Minibinder Mutations against a Response Regulator Transcription Factor

The target was a response regulator transcription factor from Oxalobacteraceae.

Target sequence: MTTSPAPRARILIVDDSPFEQRLLADLLAERDYLISSAYNGRQGYEVAASAHPDLILLDVRMPYMDGYAACRLLKANPDTQDIPVIFVSGADAEEERVFGLSVGAVDFVTKPFSGPELAARIQVHLSLMRRAAAPAPAGRNDDAEPDMVLVNAARRLIDEDLANVPSLDEIAERVGTYREKLSLLFRERMGTTVFAYIRDQRLERGARLLRDTDIDVQGIALMVGFNNAGNFATAFRERVGVPPSAYRKASLDGNSH

Starting minibinder sequence: DEDYFELFKLYERFKRAIREGDEEEIEELKKILRRKRDNNPKLRDLFELLEEELKRYLKERRR

Both the structures and the binding outcomes described here were computed by models rather than measured, so experiments might show something different.

1. The starting design served as the first parent, and the first mutant carried Leu49Lys in helix 3. Leu49 of the binder had rested against the target's Pro18, Phe19 and Arg22. Against the parent, Leu49Lys likely lost on binding, so the parent stayed as it was. Lys49 kept Phe19 and Arg22 but gave up Pro18, while the binder's Tyr11 picked up a hydrogen bond to Ser17. A plausible reason is charge: lysine brought a positive group next to Arg22, which is also positive, in place of a nonpolar side chain.

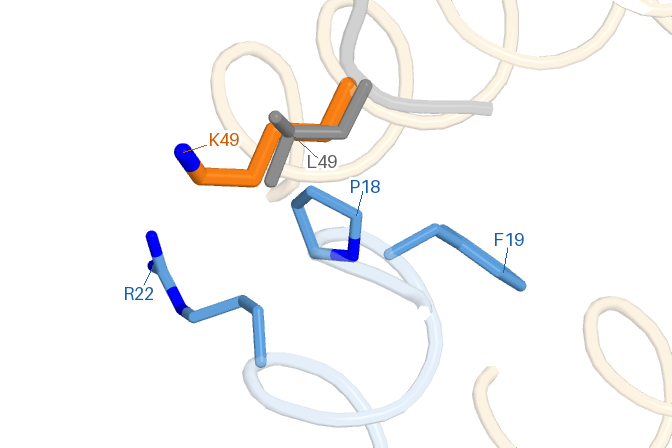
Close-up of Leu49Lys, with the old side chain in gray, the new one in orange and the target's Pro18, Phe19 and Arg22 in blue. The close-ups each come from a single predicted structure, whose polar contacts are dashed; the text goes by what most predictions agree on, which may be fewer bonds.

2. The next mutation was Leu50Val, one position along helix 3. Leu50 had touched a single target residue, Phe19. After Leu50Val, the binder was predicted to show a loss in affinity relative to the parent, which was kept. Val50 still met Phe19, but elsewhere Phe5 let go of Ser114 and Tyr11 lost its hydrogen bond to Glu20. Valine is smaller than leucine, so it probably covered less of the phenylalanine ring.

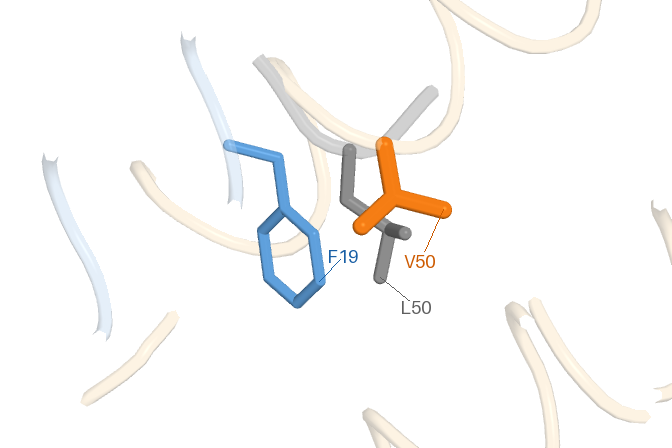
Close-up of Leu50Val beside the target's Phe19.

3. Glu53Gln changed a residue further along helix 3. The side chain of Glu53 had made hydrogen bonds to Ser17 and to the backbone of Phe19 on the target. Introduced into this binder, Glu53Gln was predicted to be a setback for binding, and the parent did not change. Gln53 held on to Ser17 but no longer bonded to the Phe19 backbone. Glutamine is close to glutamate in size but carries no charge, so the missing negative charge may have mattered, though the contacts alone cannot settle this.

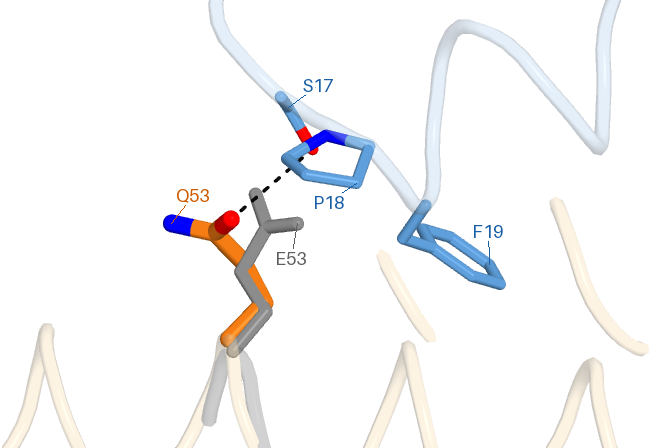
Close-up of Glu53Gln with the target's Ser17, Pro18 and Phe19.

4. Tyr11His altered helix 1, where Tyr11 had lain against the target's Phe19 and Glu20 and hydrogen-bonded to Glu20. Against the parent, Tyr11His likely won on binding, and this mutant became the new parent. His11 still touched Phe19 and Glu20, but without the hydrogen bond. In addition, Glu53 lost its bond to the Phe19 backbone, and the binder's Arg19 came near Arg61, a residue of the same charge. None of these changes looks favorable, so the contacts do not explain the predicted gain.

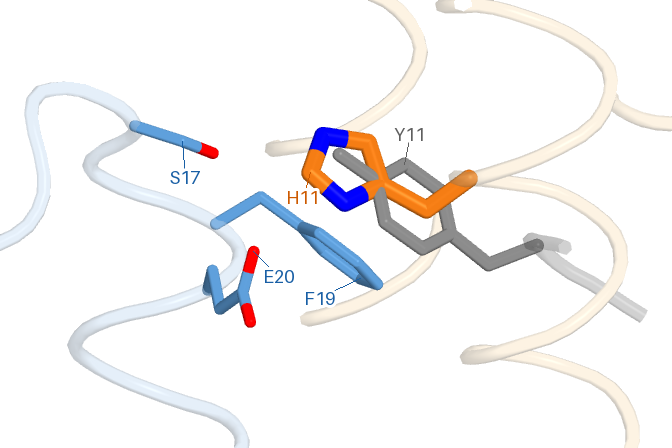
Close-up of Tyr11His with the target's Ser17, Phe19 and Glu20.

5. Two helix 3 mutations came together here, Leu50Val and Glu53Arg. In the parent, Leu50 touched Phe19, and Glu53 touched and hydrogen-bonded to Ser17. After this pair, the binder was predicted to show a large loss in affinity relative to the parent, which was retained. The model could not place either new side chain reliably, so there were no new contacts to interpret. Glu53Arg reversed a charge, which may have hurt, but the double mutant cannot divide the loss between its two mutations.

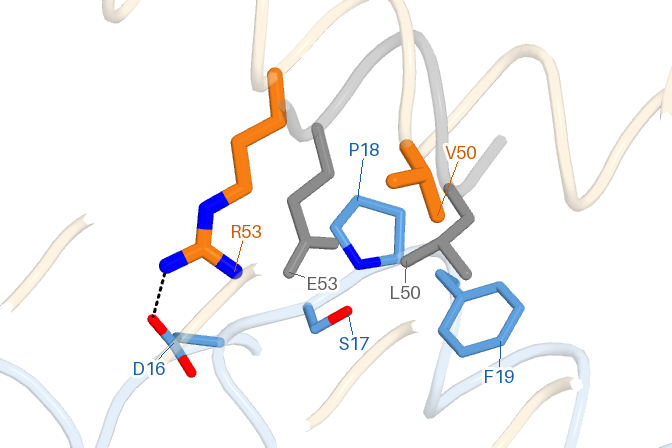
Close-up of Glu53Arg and Leu50Val with the target's Asp16, Ser17, Pro18 and Phe19.

6. Tyr4His and Leu7Lys were both placed in helix 1. Tyr4 had covered the target's Leu23, Asp26 and Leu27, and Leu7 had covered Phe19 and Leu23. Introduced into this binder, the pair was predicted to be a setback for binding, and the parent stood. His4 kept all three of its neighbors, whereas Lys7 kept only Leu23. Phe8 reached Leu24, but Leu46 lost Leu23. A charged lysine is a poor match for a nonpolar patch, which is a likely contributor, although the two mutations were never separated.

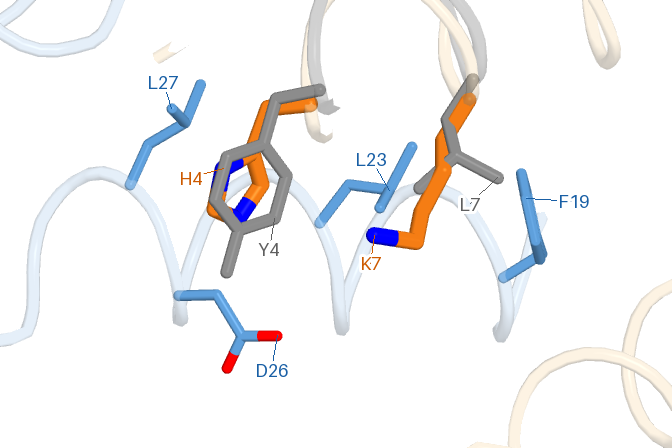
Close-up of Tyr4His and Leu7Lys with the target's Phe19, Leu23, Asp26 and Leu27.

7. Lys15Tyr replaced a helix 1 lysine that had formed a salt bridge with the target's Glu20 while sitting near Lys111, a residue of like charge. Against the parent, Lys15Tyr likely tied on binding, and it was not carried forward. Tyr15 made no lasting contact with the target. The salt bridge was gone, but so was the crowding of two positive charges, and these effects may have roughly cancelled.

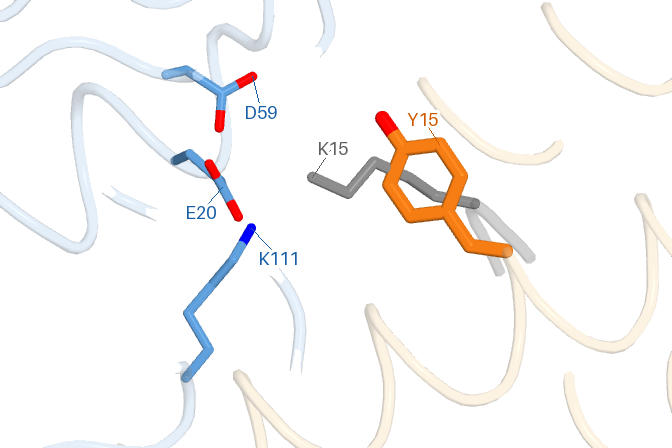
Close-up of Lys15Tyr with the target's Glu20, Asp59 and Lys111.

8. The next mutant combined Lys15Arg in helix 1 with Leu50Gln in helix 3. Lys15 had the mixed surroundings just described, Glu20 and Lys111, and Leu50 touched Phe19. After these two mutations, the binder was predicted to show a large loss in affinity relative to the parent, which remained in place. Arg15 reproduced both of the lysine's charge contacts, and Gln50 still touched Phe19. Glu53 regained its bond to the Phe19 backbone, while Phe5 lost Ser114. Polar glutamine probably suited the aromatic ring less well than leucine, but the pair does not prove which mutation was responsible.

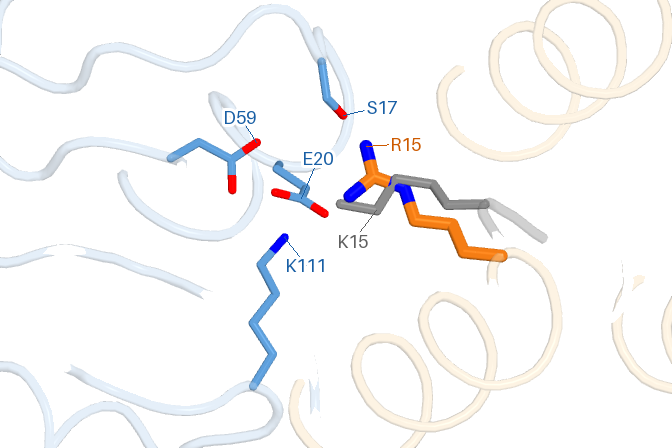
Close-up of Lys15Arg with the target's Ser17, Glu20, Asp59 and Lys111.

9. Arg56Ala fell near the end of helix 3, where Arg56 had made only a marginal contact with the target's Pro18. Introduced into this binder, Arg56Ala was predicted to be a neutral change for binding, and the parent was left alone. Ala56 made no lasting contact with the target. The simplest reading is that a side chain contributing so little could be trimmed at little cost.

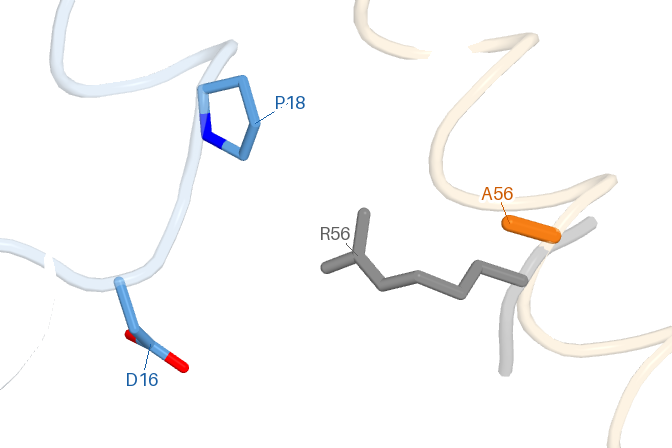
Close-up of Arg56Ala with the target's Asp16 and Pro18.

10. Leu7Gly and Phe8Ala shortened two neighboring side chains in helix 1. Leu7 had covered Phe19 and Leu23, while Phe8 had spanned Leu23, Leu27, Lys111, Pro112 and Phe113 on the target. Against the parent, the pair likely lost heavily on binding, so the parent was kept. Gly7 just grazed Phe19, and Ala8 just grazed Phe19 and Leu23. Tyr4 gained a hydrogen bond to Asp26, but Phe5 lost Ser114 and Leu46 lost Leu23. The probable cause is the large nonpolar surface removed, with the share of each mutation unknown.

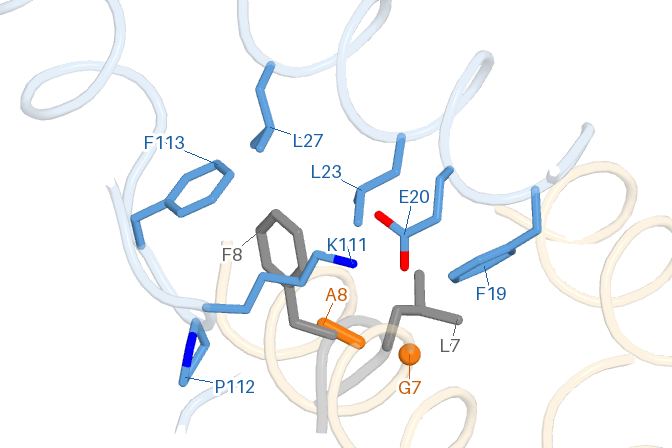
Close-up of Phe8Ala and Leu7Gly with the target's Phe19, Glu20, Leu23, Leu27, Lys111, Pro112 and Phe113.

11. Leu50Met returned to the helix 3 position that faces the target's Phe19, the only target residue Leu50 touched. After Leu50Met, the binder was predicted to show parity in affinity with the parent, which was not replaced. Met50 touched Phe19 just as leucine had. The two side chains are both nonpolar and similar in size, which probably accounts for the tie.

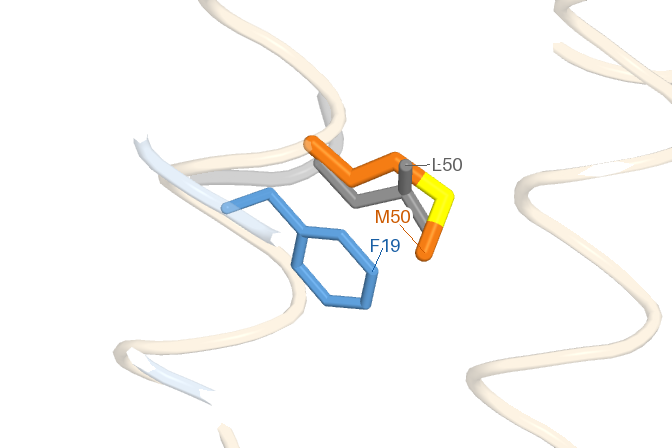
Close-up of Leu50Met beside the target's Phe19.

12. Phe8Gln changed the helix 1 residue that had reached Leu23, Leu27, Lys111, Pro112 and Phe113 on the target. Introduced into this binder, Phe8Gln was predicted to be an improvement for binding, and this mutant became the parent. Gln8 touched only Leu23 and Pro112, but its side chain hydrogen-bonded to the backbone of Phe113. Tyr4 also gained a hydrogen bond to Asp26, while His11 lost its contact with Glu20. The new backbone bond may have repaid the lost nonpolar contact.

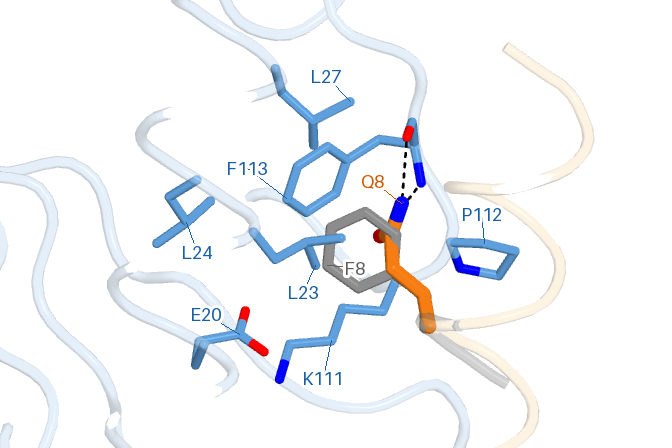
Close-up of Phe8Gln with the target's Glu20, Leu23, Leu24, Leu27, Lys111, Pro112 and Phe113.

13. Glu12Met in helix 1 was joined by Leu50Phe in helix 3. Glu12 had touched the target's Gly90 and formed a salt bridge with Lys111, and Leu50 had touched Phe19. Against the parent, the pair likely won on binding, and both mutations were carried into the new parent. Met12 gave up the salt bridge but spread over Gly90, Ala91, Lys111 and Pro112. Phe50 stayed on Phe19, and His11 regained Glu20. Added nonpolar contact may underlie the gain, but the two mutations cannot be credited separately.

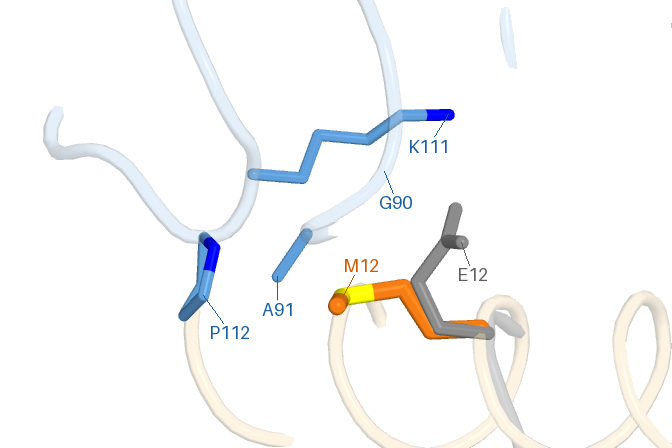
Close-up of Glu12Met with the target's Gly90, Ala91, Lys111 and Pro112.

14. Gln8His revisited helix 1, where Gln8 touched Leu23 and Pro112 and bonded to the Phe113 backbone. After Gln8His, the binder was predicted to show a loss in affinity relative to the parent, which was unchanged. His8 touched more of the target, namely Glu20, Leu23, Lys111, Pro112 and Phe113, and hydrogen-bonded to Glu20. It no longer bonded to the Phe113 backbone, however, and His11 lost its contact with Glu20. Losing the backbone bond may have outweighed the wider contact.

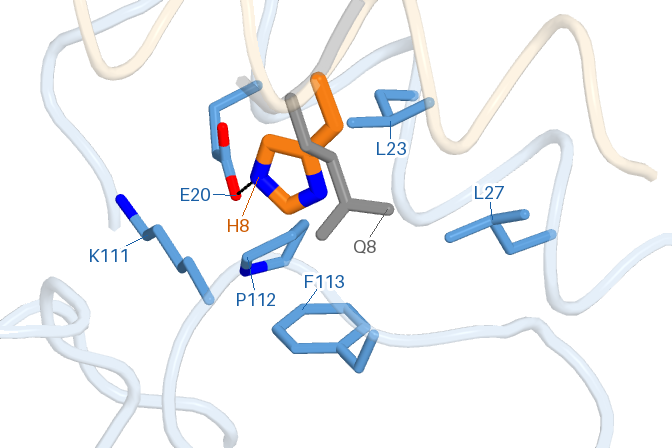
Close-up of Gln8His with the target's Glu20, Leu23, Leu27, Lys111, Pro112 and Phe113.

15. Phe50Asn tested the helix 3 position where Phe50 lay against the target's Phe19. Introduced into this binder, Phe50Asn was predicted to be a setback for binding, and the parent was kept. Asn50 still touched Phe19, but His11 lost its hydrogen bond to Glu20 and Met12 lost Gly90. A small polar side chain is probably a weak partner for an aromatic ring.

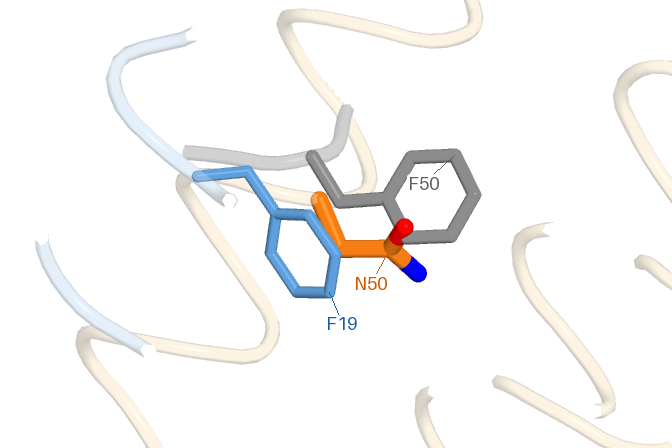
Close-up of Phe50Asn beside the target's Phe19.

The best design was therefore the parent carrying Tyr11His, Phe8Gln, Glu12Met and Leu50Phe, and it was predicted to bind far better than the starting design.

Best minibinder sequence: DEDYFELQKLHMRFKRAIREGDEEEIEELKKILRRKRDNNPKLRDLFELFEEELKRYLKERRR

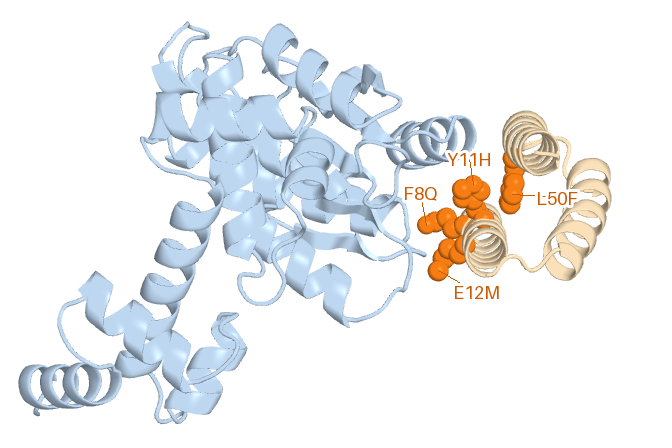
The whole final complex, with the target in pale blue, the binder in pale orange and the side chains that differ from the start as orange spheres.

What this target wants from a binder, as far as the predictions go, is a nonpolar surface with a few well-placed polar groups. The target's Phe19 is the center of the site. Binder position 50 faces it and favors a large nonpolar side chain: leucine and methionine were predicted to be equal, valine worse, and asparagine worse than phenylalanine. Position 49 favors leucine over lysine. Position 7 probably also needs a nonpolar residue, though it was only changed alongside a neighbor.

Position 8 favors glutamine, which reaches the Phe113 backbone, over both phenylalanine and histidine. Position 11 favors histidine over tyrosine for reasons the contacts leave open. Position 53 favors glutamate beside Ser17, and neither glutamine alone nor arginine in a pair matched it. Methionine at position 12 is promising against Gly90, Ala91, Lys111 and Pro112, but it was tested only together with Leu50Phe.

Positions 15 and 56 appear tolerant, since tyrosine and alanine there, respectively, were predicted to change little. The predictions advise against placing lysine in the nonpolar patch, shrinking the side chains that cover Phe19 and Leu23, or judging a mutation by its number of contacts alone.